User: The target is 50S ribosomal protein L30 from Bacteria candidate phyla.

Target sequence: MAKKLKVTLVKSIIGLSPKQEGTVHALGLRRIRQVVEHDDTPTIRGMISQVVFAVEVTEGRGAAVAEQGEPKVSRADRGIEPSGSKKKAERSEAS

Starting nanobody, numbered sequentially: EVQLLESGGGLVQAGDSLRLSCAASGRTSSIFMVGWFRQAPGKEREFVAAIYLIADLTYYADSVKGRFTISRDNAKNTVYLQMNSLKPEDTAIYYCAASRTASPSSYRRPSAYDYWGQGTQVTVSS

Modelled complex:
Amino acid sequence: MAKKLKVTLVKSIIGLSPKQEGTVHALGLRRIRQVVEHDDTPTIRGMISQVVFAVEVTEGRGAAVAEQGEPKVSRADRGIEPSGSKKKAERSEAS
Amino acid sequence: EVQLLESGGGLVQAGDSLRLSCAASGRTSSIFMVGWFRQAPGKEREFVAAIYLIADLTYYADSVKGRFTISRDNAKNTVYLQMNSLKPEDTAIYYCAASRTASPSSYRRPSAYDYWGQGTQVTVSS
């Protein structure tokens, strides 16, 4: 299962260098408290490290878990595909 | 669930070095930040150092910068605190703590950490 990272912007981008601001935007973050999810790759970890002072990082959803709001059926990835659990990380049990 | 086991404490003289170890077991793949805290008798627990496991970025309290180094060995699921040039004011119980969240705004606060070790005593005599 590929491990995911959940990245939340927790500080304003005001005052960042152009490189840091570009990295925040490349991660898909624009506003405080925005959350994005990325594959856990060396490239993504490198980007996070450039702006580590501005983000929070937690384990994201694995293939077996979907982030659920109230209408569970509509977002259903049933999320349960225990394919080759070599790097078994999983389950953000949101909710 | 994660269990943390500290080791390496002891009695030393001012100027000496010690290395503390924090071995993690259990579901360690969800740990993104490890910190060291210390508590002297009659004082509140205070932040010493932290490492973001995501980025190998380290943080230190001002009182220990330049003397202490936090590091990790991923193969052993172990975080180390190398303490050099120890002073009597470093005397305390040192606690290892781990968090499922790497946070730049809360790494100094004990409440940001989900798991704690039992502590290891470090005593520095003058």
């Amino acid at each position: 299962m590929a491990k995911k990272l959940k990245v939340t912007l927790v500080k304003s981008i005001i005052g960042l260098s152009p490189k840091q601001e570009g990295t925040v935007h490349a991660l898909g973050l624009r506003r405080i408290r925005q959350v994005v999810e990325h594959d856990d790759t060396p490239t993504i970890r490198g980007m996070i490290s450039q702006v580590v002072f501005a983000v929070e990082v937690t384990e994201g959803r694995g293939a077996a878990v979907a982030e659920q709001g109230e209408p569970k059926v509509s977002r259903a990835d049933r999320g349960i595909e225990p394919s080759g659990s070599k790097k078994k990380a999983e389950r953000s049990e949101a909710s | 669930e994660v269990q943390l086991l500290e080791s390496g404490g002891g009695l030393v003289q001012a100027g000496d070095s010690l290395r503390l170890s924090c071995a993690a077991s259990g579901r360690t793949s969800s740990i993104f930040m490890v910190g060291w805290f210390r508590q002297a008798p009659g004082k509140e627990r205070e932040f010493v150092a932290a490492i973001y496991l995501i980025a190998d970025l380290t943080y230190y309290a001002d009182s220990v910068k330049g003397r202490f180094t936090i590091s990790r060995d991923n193969a052993k699921n172990t975080v180390y605190l190398q303490m050099n040039s120890l002073k009597p004011e470093d005397t305390a119980i040192y606690y290892c703590a781990a968090s499922r969240t790497a946070s730049p705004s809360s790494y100094r606060r004990p409440s940001a950490y989900d798991y704690w070790g039992q502590g290891t005593q470090v005593t520095v005599s003058s």

All structures and binding effects discussed here come from computation rather than measurement.

What happens with F32S and S105R in the nanobody?

Expert: Predicted affinity falls. The binder's Phe32, in CDR1, rests against the target's Leu5, Thr58 and Glu59, while Ser105 in CDR3 has no stable contact. The variant cannot be placed reliably. Losing the ring may cost hydrophobic packing, but the substitutions are not separated.

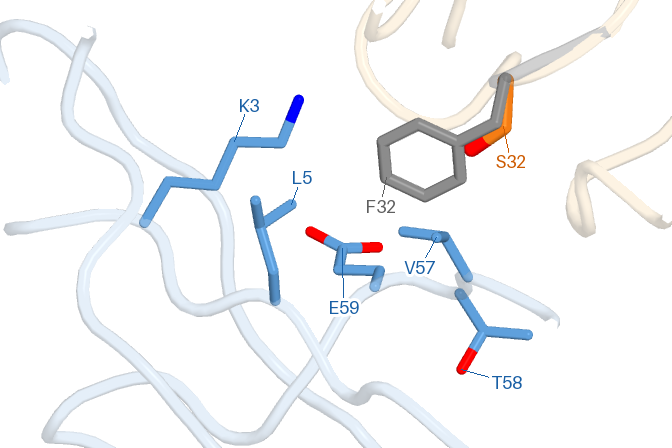
F32S overlaid on the earlier pose, with the old side chain gray, the new one orange, and target residues Lys3, Leu5, Val57, Thr58 and Glu59 blue. These views use one predicted model apiece and draw its polar contacts as dashes; the discussion ignores those that don't recur across predictions.

User: What about T101G with S105K?

Expert: This pair is disfavored by the calculation. In CDR3, Thr101 lies against the target's Thr58, whereas glycine only grazes Val57 and Thr58. The binder shifts and its Lys105 reaches the target's Val10, which apparently does not make up for the lost packing.

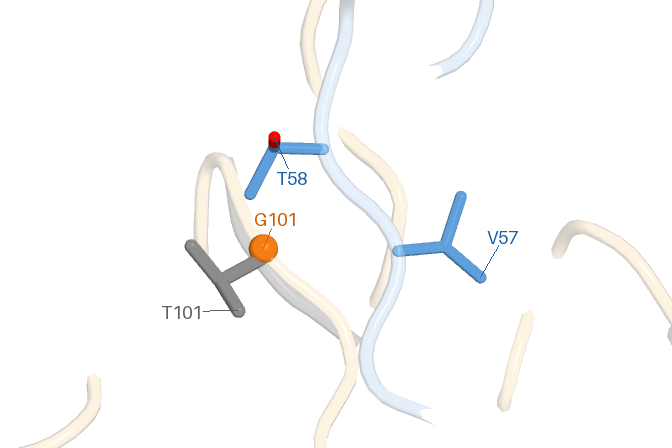
T101G near target Val57 and Thr58, with the old binder overlaid on the new pose.

User: And T101G alone?

Expert: Predicted affinity is much lower, and no dependable pose emerges. Glycine removes the side chain that meets the target's Thr58 and probably loosens CDR3 as well. The milder loss in the previous design suggests that Lys105 partly compensates.

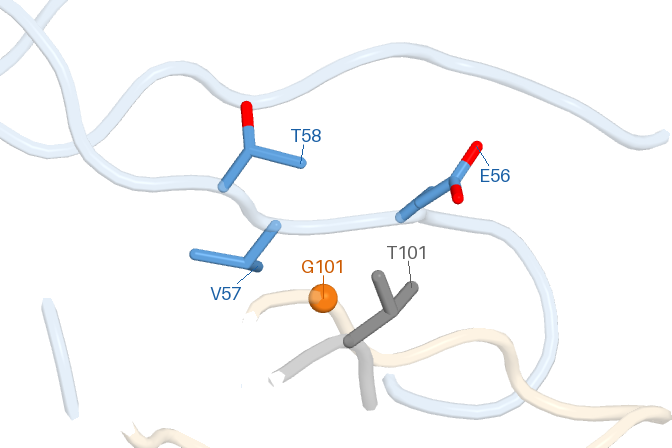
T101G beside target Glu56, Val57 and Thr58.

User: How does A102P fare?

Expert: The calculation strongly disfavors it. The binder's Ala102 makes a backbone-to-backbone hydrogen bond with Val57, on a target strand. The variant has no trustworthy pose, but proline lacks an amide hydrogen and restricts the backbone, so it plausibly disrupts this pairing.

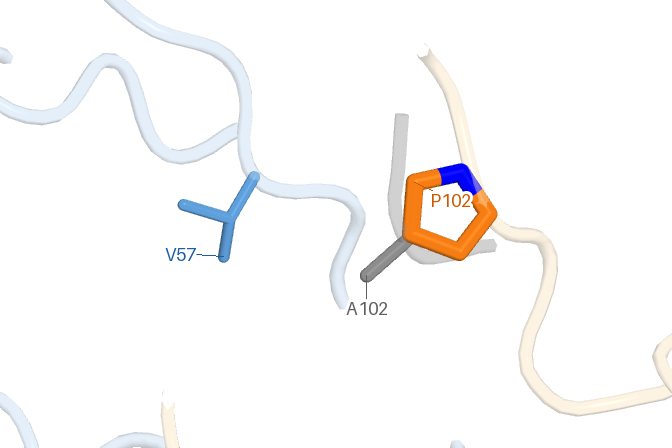
A102P beside target Val57.

User: What does S30M do?

Expert: Predicted affinity is about the same, so the starting nanobody remains the best design so far. Ser30 in CDR1 only brushes the target's Glu59, while methionine lies against both Lys3 and Glu59. In the shifted pose, the binder's Arg100 backbone and Thr101 hydrogen-bond to Thr58, but its Phe32 leaves Glu59. The gains and losses may cancel.

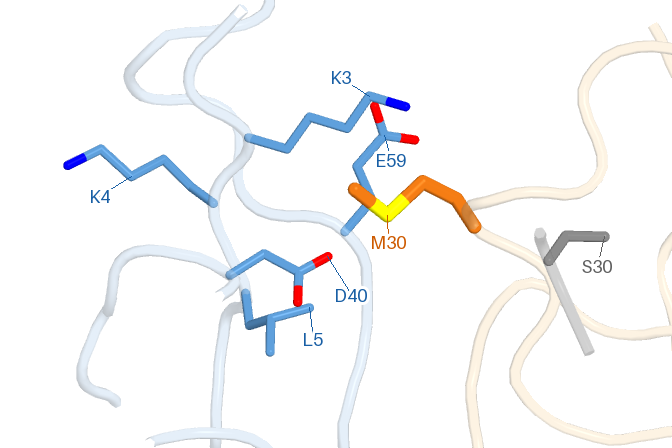
S30M among target residues including Lys3, Leu5 and Glu59.

User: And R27S with L57I?

Expert: The calculation shows no clear preference, and neither is kept. Serine gives up the salt bridge between CDR1's Arg27 and the target's Glu59. In CDR2, isoleucine meets the target's Val52 as leucine does. The salt bridge seems dispensable, unless isoleucine masks its loss.

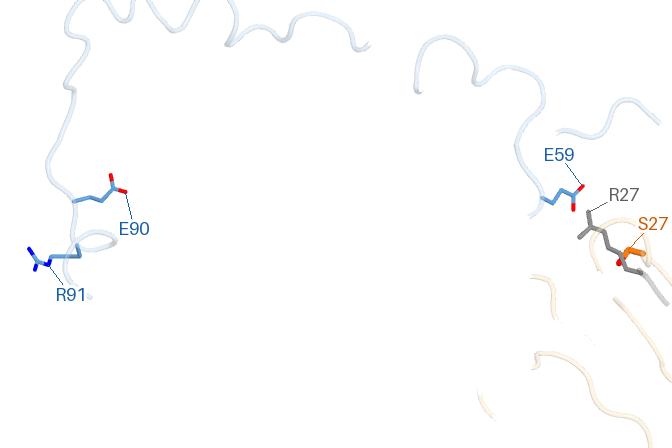
R27S with target Glu59, Glu90 and Arg91.

User: What comes of F32Y and L57M?

Expert: Predicted affinity rises, making this the best design so far. Tyrosine keeps the ring's contacts with the target's Leu5, Thr58 and Glu59 and adds Val57, while the binder's Met57 stays on Val52. The pose moves, taking the binder's Ile54 off Ile48. Broader packing by the ring could explain the gain, though methionine may contribute.

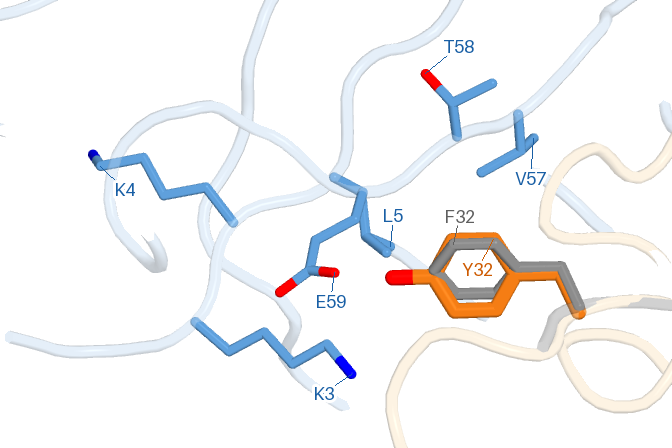
F32Y among target residues including Leu5, Val57, Thr58 and Glu59.

User: On that new design, what about I54R and Y59R?

Expert: Predicted affinity drops sharply, and the binder's placement becomes uncertain. In CDR2, Ile54 sits against the target's Arg45 and Val57, and Tyr59 just skims Val52. Arginine at 54 would bring positive charge to a partly hydrophobic spot beside Arg45. That is a plausible cause, although Y59R may also matter.

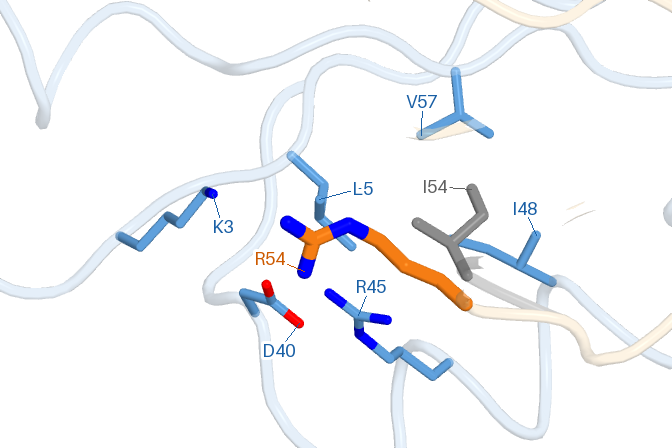
I54R overlaid on the earlier pose, near target Arg45, Ile48 and Val57.

User: How does Y32L compare?

Expert: It is disfavored by the calculation. Leucine reaches the same target residues as tyrosine: Leu5, Val57, Thr58 and Glu59. As the pose shifts, the binder's Ile54 leaves Val57, Thr101 trades packing for a hydrogen bond with Thr58, and Arg100 pairs with Glu59 through the backbone. A broad, flat ring may seat the binder better than a branched chain.

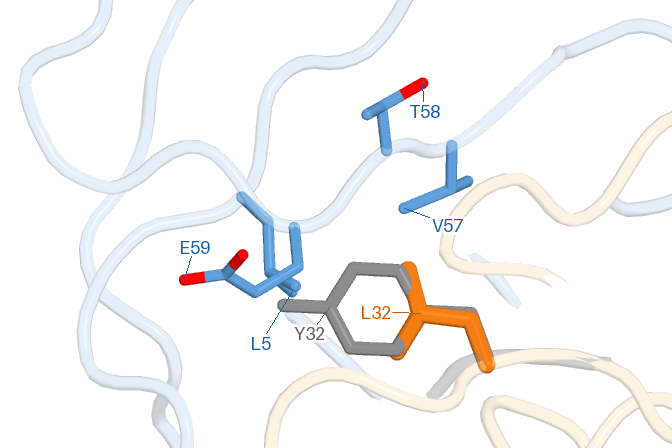
Y32L by target Leu5, Val57, Thr58 and Glu59, with the old binder overlaid on the new pose.

User: And I54M?

Expert: Predicted affinity is lower. Methionine retains isoleucine's contacts with the target's Arg45 and Val57 and extends to Leu5, but the binder moves and its Tyr32 loses Val57. Compact isoleucine may fit here without displacing its neighbors.

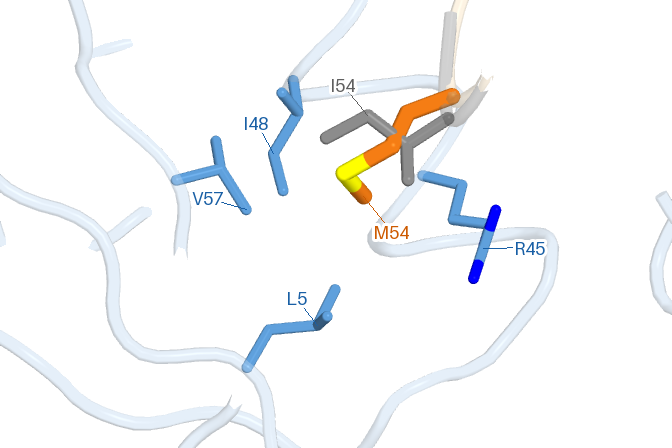
I54M with target Leu5, Arg45, Ile48 and Val57.

User: What happens with T101F and P104T?

Expert: Together they are heavily disfavored by the calculation. The binder's Thr101 lies on the target's Glu56 and Thr58, whereas phenylalanine meets Arg75. CDR3's Pro104 nestles against Val10, Phe53, Val55 and Glu56, whereas threonine meets only Val52. In the altered pose, the binder's Ile54 regains Ile48 but its Tyr32 loses Val57. CDR3 appears to lose its fit, through either substitution or both.

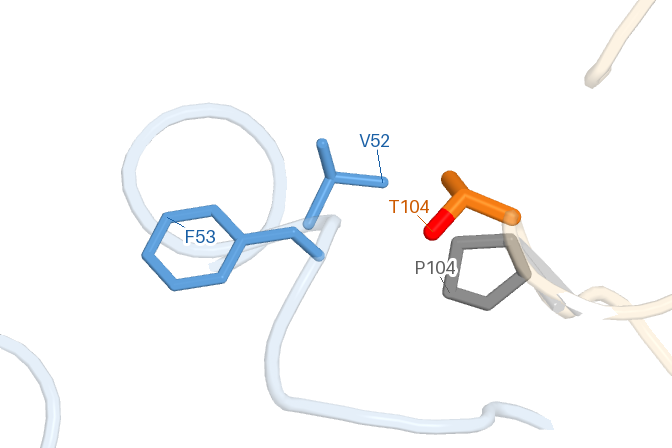
P104T near target Val52 and Phe53, with the old binder overlaid on the new pose.

User: What about S30V, Y32H and S103G?

Expert: Predicted affinity falls steeply. Valine at 30 stays on the target's Glu59. Histidine at 32 gains hydrogen bonds to Glu59 but gives up Leu5 and Val57. Glycine at 103 loses serine's hydrogen bond to Glu56 and makes only glancing contact. The binder shifts, its Thr101 leaving Thr58 and its Pro104 leaving Val55, though Arg100's backbone bonds to Thr58. The new polar contacts seem a poor trade, but no single substitution can be blamed.

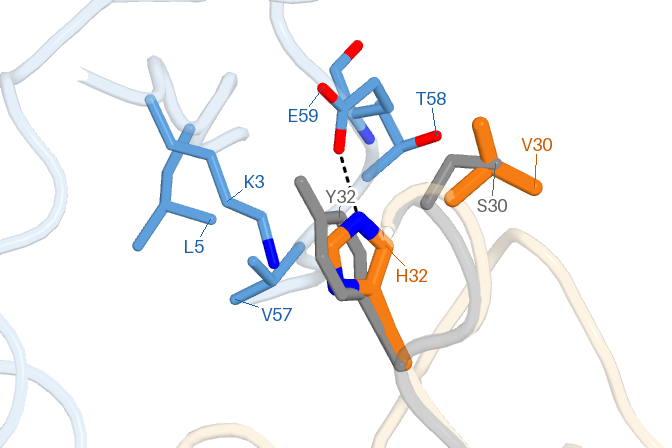
Y32H and S30V near target Leu5, Val57, Thr58 and Glu59, with the old binder overlaid on the new pose.

User: What does S106R do?

Expert: Predicted affinity is higher, and Arg106 joins Tyr32 and Met57 in the best design so far. Ser106 in CDR3 has no lasting contact, while arginine lightly touches the target's Glu56. The binder's Tyr52 also gains a hydrogen bond to the backbone of Val55, and its Ile54 regains Ile48. The direct contact is slight, so charge attraction and better seating of CDR2 may account for the gain.

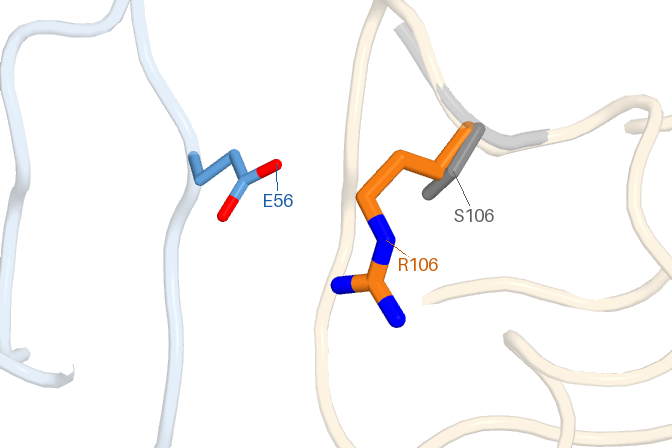
S106R beside target Glu56.

User: With that in place, how do Y32L, A55G and A102I fare?

Expert: The calculation disfavors them. Leucine at 32 loses the target's Leu5. CDR2's Ala55 rests on Ser49 and Val52, whereas glycine merely skims Ser49. Isoleucine at 102 preserves the backbone bond with Val57. New hydrogen bonds reach Lys3 and Glu59, but the binder's Tyr52 loses its bond to Val55, Thr101 leaves Thr58 and Pro104 leaves Glu56. The result fits the earlier Y32L design, leaving the other substitutions' effects unresolved.

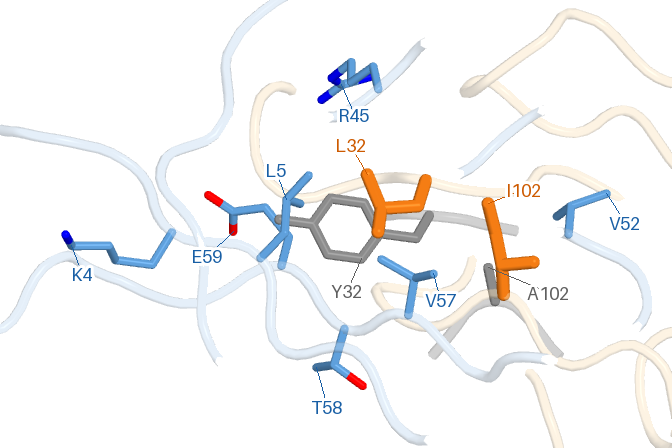
Y32L and A102I among target residues including Leu5, Val57, Thr58 and Glu59.

User: And Y32V with P104M?

Expert: Predicted affinity is far lower. Valine at 32 keeps only the target's Glu59, and methionine at 104 meets Val52 and Phe53 while losing Val10, Val55 and Glu56. The displaced binder gains contacts through Ile54 and Thr101, but loses its hydrogen bonds to Lys3 and Val55 and the contact between its Ala55 and the target's Val52. Both replacements are hydrophobic, which suggests that shape matters too.

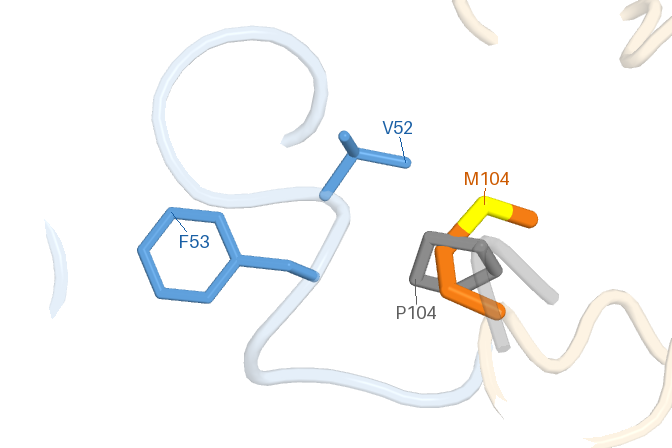
P104M near target Val52 and Phe53, with the old binder overlaid on the new pose.

User: What about M57K, S105T and S111E?

Expert: This combination is favored by the calculation, and all are kept. Lysine at 57 lies on the target's Val52 as methionine does, presumably through its hydrocarbon stem. Ser105 only brushes Glu56, while threonine settles against Lys11. Position 111 in CDR3 has no stable contact before or after. The pose shifts and the binder's Tyr32 also reaches Lys3. The added packing may help, but the credit cannot be divided.

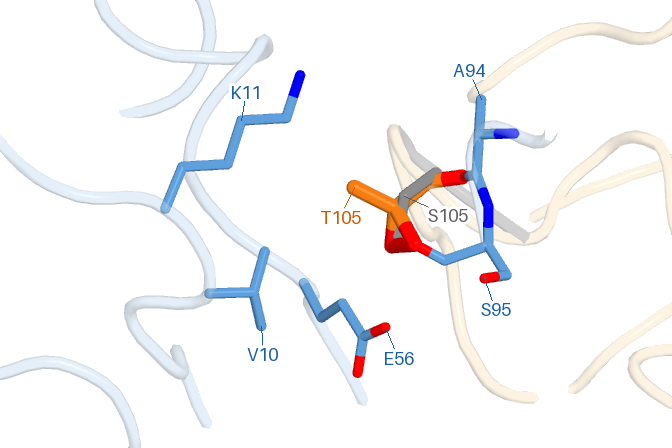
S105T near target Val10, Lys11 and Glu56, with the old binder overlaid on the new pose.

User: Which design is best overall, and what does this target want from a binder?

Expert: The best carries F32Y, L57K, S105T, S106R and S111E. Its predicted affinity is much higher than the starting nanobody's, and its interface is modelled with confidence.

Final sequence: EVQLLESGGGLVQAGDSLRLSCAASGRTSSIYMVGWFRQAPGKEREFVAAIYLIADKTYYADSVKGRFTISRDNAKNTVYLQMNSLKPEDTAIYYCAASRTASPTRYRRPEAYDYWGQGTQVTVSS

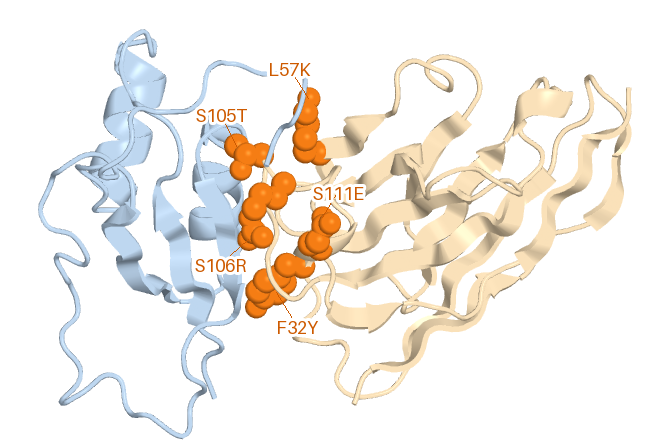
The final complex, with the target pale blue, the binder pale orange, and side chains that differ from the start as orange spheres.

The predictions favor a binder that follows the target strand from Val55 to Glu59 and covers the hydrophobic residues beside it. In CDR1, that means a large aromatic ring at 32, with tyrosine spanning the target's Lys3, Leu5 and Val57 through Glu59. In CDR2, it means compact Ile54 against Arg45, Ile48 and Val57. The best design also keeps Tyr52 bonded to Val55's backbone and Ala55 on Ser49 and Val52. Binder positions 27, 30 and 57 appear more tolerant.

In CDR3, the predictions favor Thr101 against the target's Thr58, a backbone at 102 that can bond to Val57, and arginine at 106, which forms a salt bridge with Glu56 in the final model. Ser103, bonded to Glu56, and Pro104, against Val10, Phe53 and Val55, also look worth keeping, although they change only alongside other substitutions.

The calculations argue against glycine at 101, proline at 102, leucine at 32 and methionine at 54. Less directly, they discourage small residues at 32 and positive charge at 54, near the target's Arg45. Extra hydrogen bonds do not appear to make up for disturbed packing.